# Variants of an antibody Fv against a conserved bacterial protein

The target was a conserved protein from bacteria, possibly a single domain of it: MGCMSETTVTKNDQQSRYEAYIGGELAGFAEFRREGDVIVMPHTETFEAFSGKGVGSALARFALDDIACQNLSVRPDCTFIKGWLDKHPDHPVNVI

The starting Fv, with heavy (HC) and light (LC) chains each numbered sequentially, was the first reference: VH: EVQLVQSGAEVKKPGESLKISCKGSGYDFAKKWVGWVRQMPGKGLEWMGIIYSEYNIIRYSPSFQGQVTISADKSISTAYLQWSSLKASDTAMYYCARQVITERRLRFFDYWGQGTLVTVSS VL: QSVLTQPPSVSGAPGQRVTISCTGSSSIFEGLNGIHWYQQLPGTAPKLLIYGNDKRASGVPDRFSGSKSGTSASLAITGLQSEDEADYYCQSYDSRTARQVFGGGTKLTVL

Predicted complex (target, then binder):
Amino acid sequence: MGCMSETTVTKNDQQSRYEAYIGGELAGFAEFRREGDVIVMPHTETFEAFSGKGVGSALARFALDDIACQNLSVRPDCTFIKGWLDKHPDHPVNVI
Amino acid sequence: EVQLVQSGAEVKKPGESLKISCKGSGYDFAKKWVGWVRQMPGKGLEWMGIIYSEYNIIRYSPSFQGQVTISADKSISTAYLQWSSLKASDTAMYYCARQVITERRLRFFDYWGQGTLVTVSS
Amino acid sequence: QSVLTQPPSVSGAPGQRVTISCTGSSSIFEGLNGIHWYQQLPGTAPKLLIYGNDKRASGVPDRFSGSKSGTSASLAITGLQSEDEADYYCQSYDSRTARQVFGGGTKLTVL
């Protein structure tokens, strides 16, 4: 049984981060912490071995969808997440 | 060609329930916010709440939290505003309006329904 | 508190210029959303006039203009006409509370 080549994103509540996997390997993560009704996203990291595979965008889309579906707001202290939001103004999440 | 068409005027008695509707057309209804705005006779506009039906995200003004229920059926591009027990003070014009968010995160209401007049009296 | 304040009424003669102010907290005015303006003609639904402080909605005459400075925004109407007699509302969004905020409205009377 082979690993999938597609990027899969999951939420790791124990580590307080969203995690992206390619072929079962961790390809990157986006950290979060909750401050009341606001999810602060301070740091996003994509690993060099998976460069150019859309890992950061997959993390951003999944995380911001999850936050919006919980009716929470995001404070994107991380420049990658902030940049993604600038490019996708129609995303329903409330940005602080 | 964007339109928001609201259900017709209602005359009700205190204690009765009511559900009014707002049907959107000419756009991807589920991917735009729909807000509800009250205007009491001779008064200004009051934001009541807003819904994004793709994810069923609902936000209420604190003044209306627990006083009304906002919902939608995205399969028929319709948002709803409902009361379980009307009061005379609910007499007002009720508007629905589509909210857009621009690339600079501007949030404003670009299209409005024609309004639904609700009259609650003995 | 994120309240937008407008004068209750303004008036002017045909051909004159009037302004309608909208003031509020620094949290709203320093935010990204800006100030938007709506016209409500008697017996009709509100209609978008100005968005993003100074951008006219489609079909709005250029005698309508908007501006913002500090914690104050203004709607200006030049060449005043009888058809401009209406209620005018400012509106913004407070992202800290996720609330839509309307001003109290200004009744414009054309003498």

All structures and effects described here were computed, not measured experimentally.

## HC R104G, LC L32K and LC N33G

None of the replaced residues, in CDR-H3 and CDR-L1, touched the target consistently. The variant was predicted to improve binding and became the reference. The new residues made no steady contacts either, so direct interactions did not explain the gain.

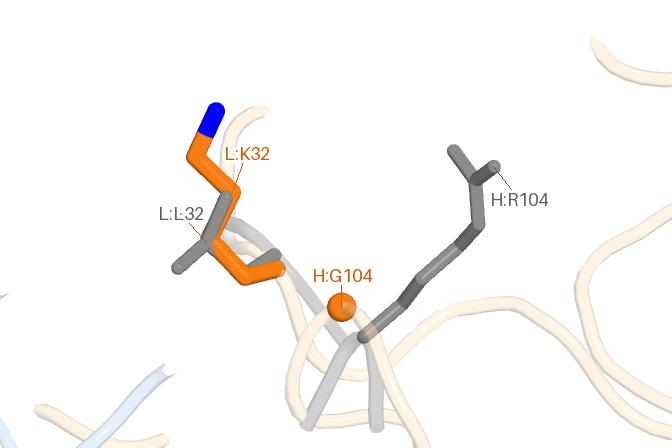
LC L32K and HC R104G, with old side chains gray and new ones orange; target residues, blue in other close-ups, are too distant to appear. These views use one predicted model apiece and draw its polar contacts as dashes; only those that persist from model to model count as bonds in the text.

## HC Y55R, I57T and T102Y

In CDR-H2, Y55 hydrogen-bonded to target D65 and packed against D65, C69 and P92, while HC I57 lay against target A68, N71 and P92. HC T102 grazed target P89. This combination ranked far worse and was dropped. No reliable binding mode emerged, possibly because two polar replacements disrupted largely nonpolar packing.

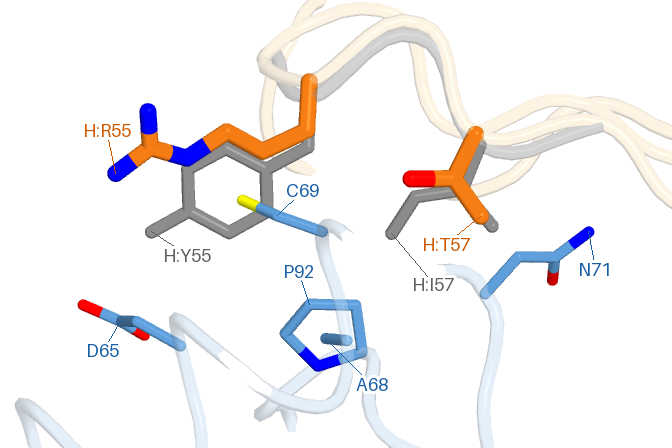
HC Y55R and I57T overlaid on the reference pose, with target D65, A68, C69, N71 and P92.

## HC Y52P and LC A98S

HC Y52, in CDR-H2, rested on target P92, and LC A98, in CDR-L3, brushed target N94. The pair was predicted to weaken binding and was not kept. The Fv sat differently, with HC P52 making no steady contact and LC S98 just reaching target Q70. Proline removed the aromatic surface and may also have distorted the loop.

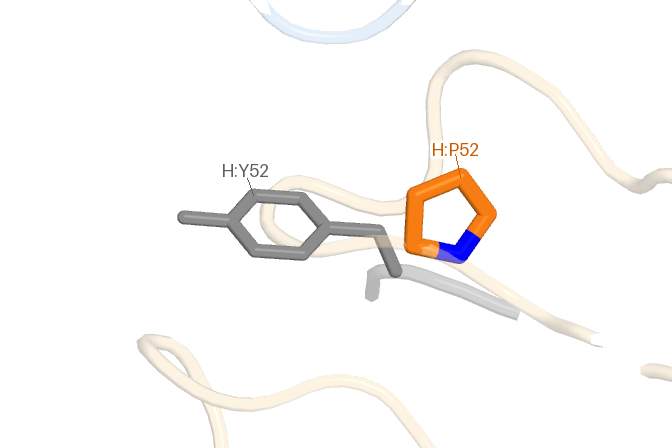
HC Y52P, with the reference laid onto the variant's pose and no target residue near enough to draw.

## HC Y52R, HC E103D and LC S95T

HC Y52 packed against target P92, HC E103 grazed target P89, and LC S95 hydrogen-bonded through its backbone to target N94. The variant ranked worse, so the reference stood.

HC R52 still touched P92 and bonded to the target D90 backbone, while the other two positions kept their contacts. HC K32 gained a salt bridge to target D90, and HC R107 gained bonds to the target backbone at P92 and V93, but HC I101 lost its packing on target P89. The added polar contacts may not have compensated for poorer nonpolar packing.

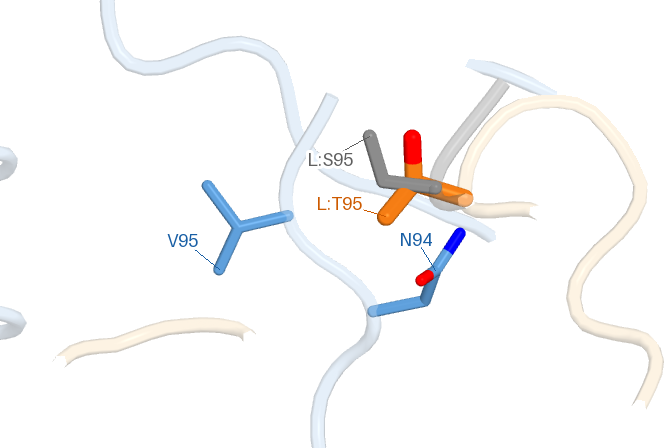
LC S95T beside target N94 and V95.

## HC W33Y

In CDR-H1, W33 lay against target P92. Tyrosine was predicted to strengthen binding and was carried forward. It preserved the packing and added a hydrogen bond to the P92 backbone, while HC R107 gained one to the target V93 backbone. The smaller ring probably fitted the proline better while bringing a hydroxyl within reach of its carbonyl.

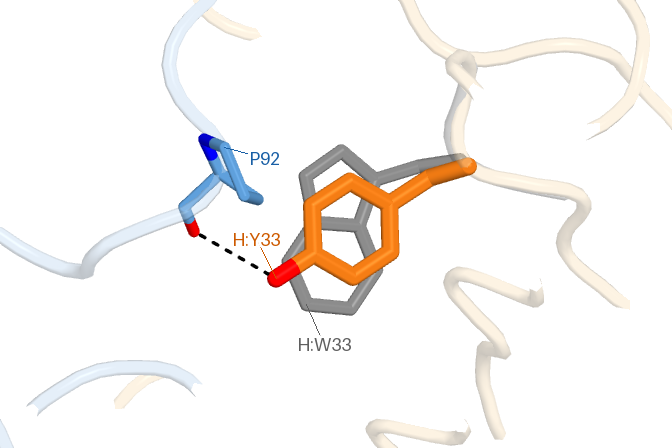
HC W33Y beside target P92.

## HC Y33I, Y52V and R59V

HC Y33 and Y52 both contacted target P92, with Y33 also bonding to its backbone. R59, in CDR-H2, hydrogen-bonded to the target N71 backbone. Replacing all three was predicted to be highly damaging, and the reference was retained. The variant could not be placed with confidence. Short, branched side chains presumably supplied neither the broad rings nor the reach of arginine.

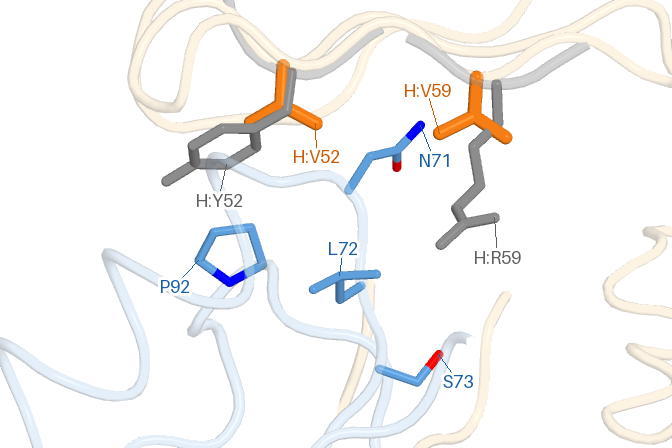
HC R59V and Y52V overlaid on the reference pose, with target N71, L72, S73 and P92.

## HC Y52D

Here HC Y52, which packed against target P92, was changed alone. Aspartate was predicted to destabilize the complex severely and was rejected. No dependable pose was obtained. A short, charged side chain is costly to bury and was probably a poor substitute for an aromatic ring against proline.

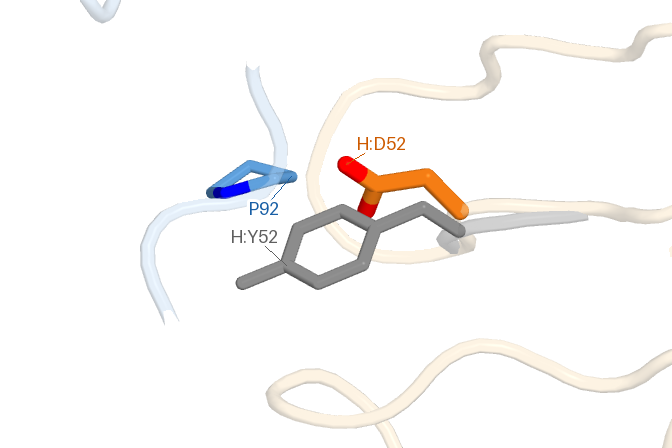
HC Y52D overlaid on the reference pose, with target P92.

## HC T102S

T102, in CDR-H3, made only glancing contact with target P89. Serine was predicted to be tolerated without benefit, so threonine stayed. The light contact persisted, although neighboring HC I101 no longer packed against P89. The threonine methyl group apparently contributed little.

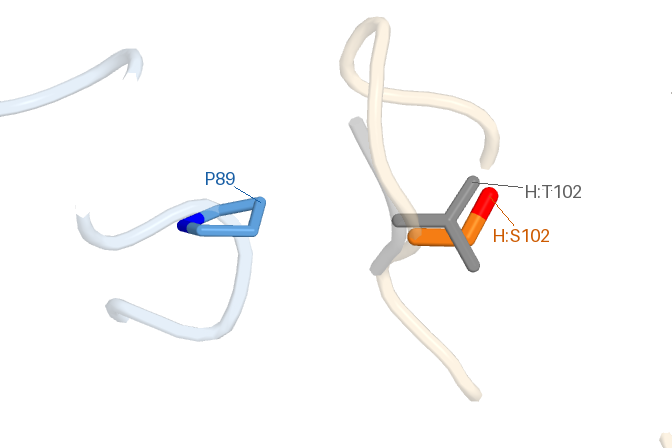
HC T102S beside target P89.

## HC I57V, HC R105L and LC S95L

HC I57 touched target A68 and P92. R105, in CDR-H3, bonded to the target P89 backbone and lay against V95, and the LC S95 backbone bonded to target N94. The variant ranked far worse and was discarded. Its placement was too uncertain to assign contacts. Leucine's inability to form side-chain hydrogen bonds at HC 105 was a plausible cause, but that change was not isolated.

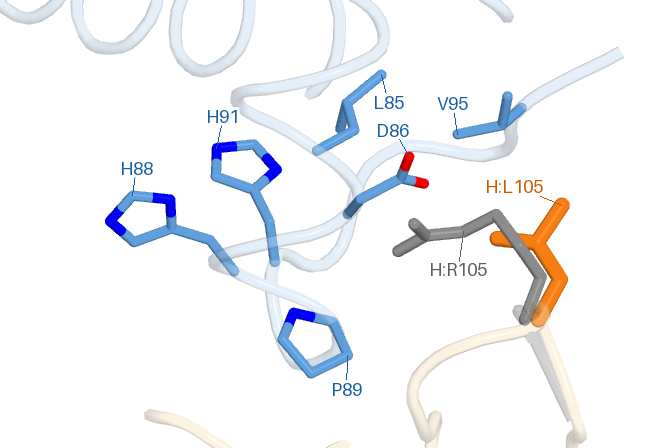
HC R105L overlaid on the reference pose, with target L85, D86, H88, P89, H91 and V95.

## HC T102R and LC R99A

HC T102 brushed target P89, whereas LC R99, in CDR-L3, had no steady target partner. Together the changes were predicted to impair binding, and neither was kept. HC R102 formed a salt bridge with target D90, but HC R105 lost its bond to the P89 backbone. The exchange may have been unfavorable, although an indirect effect of LC R99A was also possible.

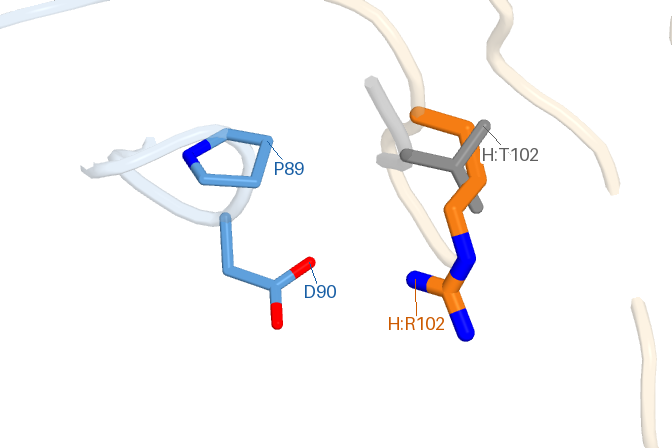
HC T102R beside target P89 and D90.

## HC Y55M and LC Q100N

HC Y55 hydrogen-bonded to target D65 and packed against D65, C69 and P92. LC Q100, in CDR-L3, made no consistent contact. This variant was predicted to stabilize the complex and became the reference.

HC M55 kept all three packing partners without the hydrogen bond, LC N100 remained out of steady contact, and HC R107 lost its bond to target V93. Flexible methionine may have fitted better between the target helix and P92, though the gain could not be assigned to either change alone.

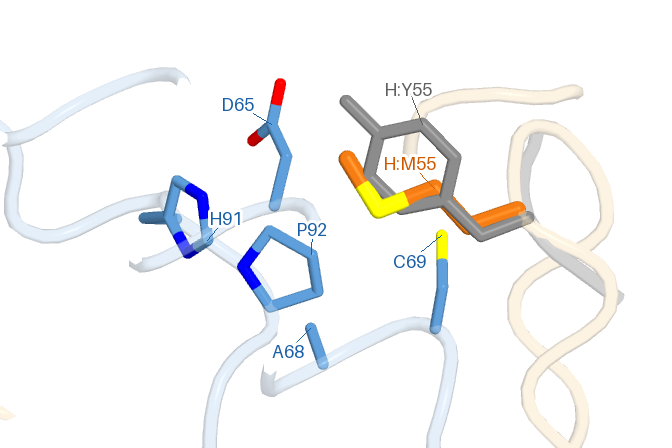
HC Y55M among target D65, A68, C69, H91 and P92.

## HC R59E

HC R59 lay along target N71 and hydrogen-bonded to its backbone. Reversing the charge was predicted to weaken binding greatly, so arginine remained. E59 scarcely reached N71, probably because glutamate is shorter and cannot donate a hydrogen bond to a backbone carbonyl.

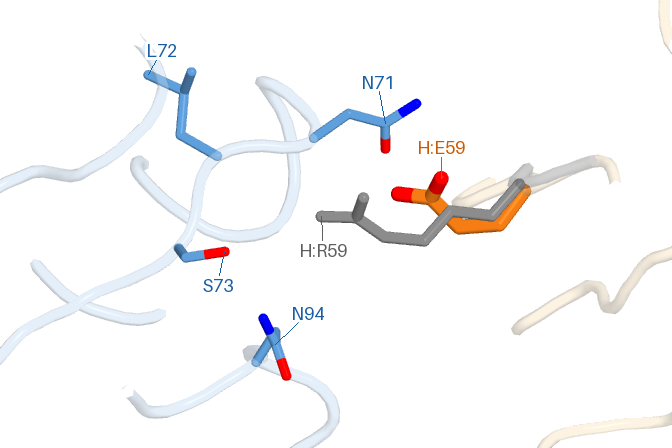
HC R59E near target N71, L72, S73 and N94.

## LC Y93P

Y93, in CDR-L3, both packed against target N94 and hydrogen-bonded to it. With proline, the design ranked far worse and was set aside. Both interactions disappeared, and the constrained backbone may also have reshaped the loop.

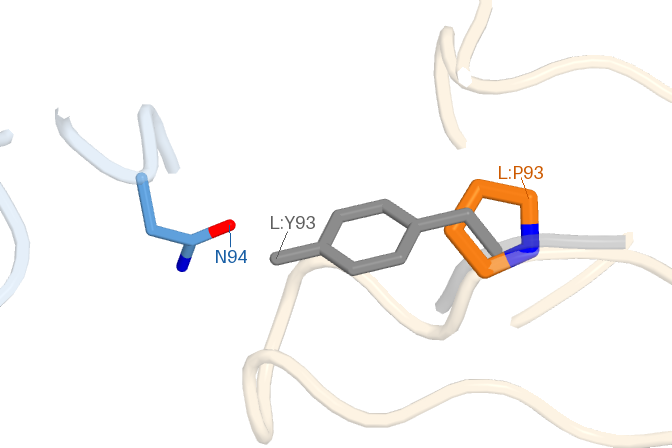
LC Y93P near target N94.

## HC Y33F, HC V34L and LC Y93F

HC Y33 and LC Y93 packed against and hydrogen-bonded to target P92 and N94, respectively. HC V34 had no steady target contact. The variant ranked about level with the reference and did not replace it. Both phenylalanines kept the packing without the hydrogen bonds, and HC L34 gained no contact. The rings therefore seemed to matter more than the hydroxyls, unless L34 offset a loss.

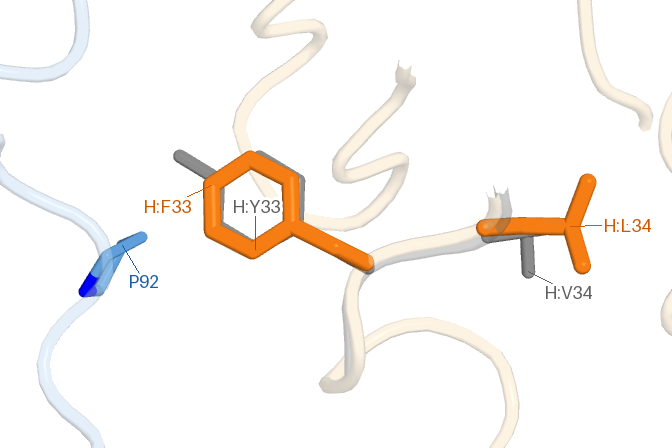
HC Y33F and V34L with target P92.

## HC R59T, HC I101T and LC S95M

HC R59 touched target N71 and bonded to its backbone, HC I101 rested on target P89, and the LC S95 backbone bonded to target N94. The changes were predicted to impair binding severely and were not adopted.

HC T59 only grazed N71, and adjacent HC I58 lost its backbone bond to that residue. HC T101 still packed against P89, while LC M95 kept its bond and added contact with target I96. As with HC R59E, a loosened hold on N71 was the likeliest cause.

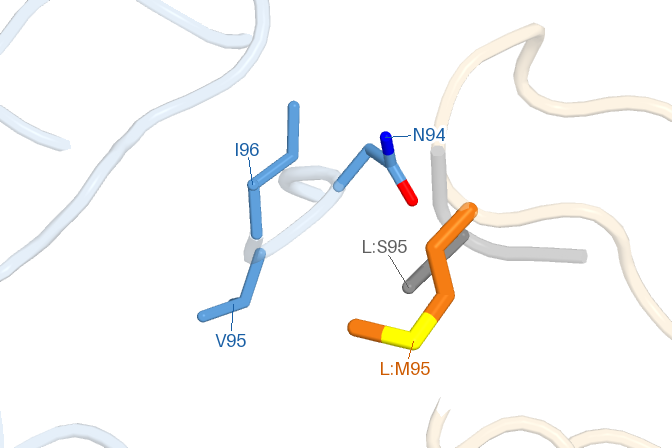
LC S95M beside target N94, V95 and I96.

## Final design and target preferences

The best design combined HC W33Y, Y55M and R104G with LC L32K, N33G and Q100N, and ranked far better than the start: VH: EVQLVQSGAEVKKPGESLKISCKGSGYDFAKKYVGWVRQMPGKGLEWMGIIYSEMNIIRYSPSFQGQVTISADKSISTAYLQWSSLKASDTAMYYCARQVITEGRLRFFDYWGQGTLVTVSS VL: QSVLTQPPSVSGAPGQRVTISCTGSSSIFEGKGGIHWYQQLPGTAPKLLIYGNDKRASGVPDRFSGSKSGTSASLAITGLQSEDEADYYCQSYDSRTARNVFGGGTKLTVL

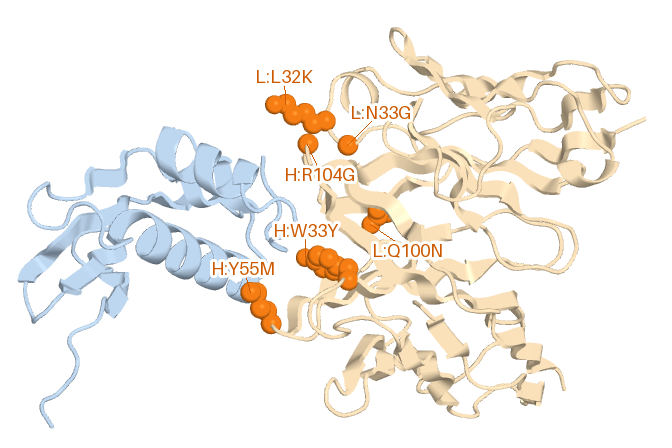
The final complex, with the target pale blue, the binder pale orange and side chains differing from the start as orange spheres.

The predictions favored surrounding target P92 with aromatic and nonpolar side chains: tyrosine or phenylalanine at HC 33, tyrosine at HC 52, methionine at HC 55 and isoleucine at HC 57. The last two also covered the target helix at D65, A68 and C69. At target N71, they favored arginine at HC 59, supported by the HC I58 backbone. At target N94, they favored an aromatic ring at LC 93, alongside the LC S95 backbone and LC A98.

In the confidently modelled final interface, HC I101 packed against target P89, and HC R105 bonded to the target backbone at P89, H91 and V93. This suggested that HC 105 suits a long hydrogen-bond donor, although it was never changed alone.

The clearest features to avoid were acidic residues at HC 52 or 59 and proline at LC 93. Every variant lacking HC Y52 or R59 ranked lower, as did both that gained a salt bridge to target D90. Overall, the predictions favored preserving ring packing and the arginine contacts with the target backbone over adding charge pairs.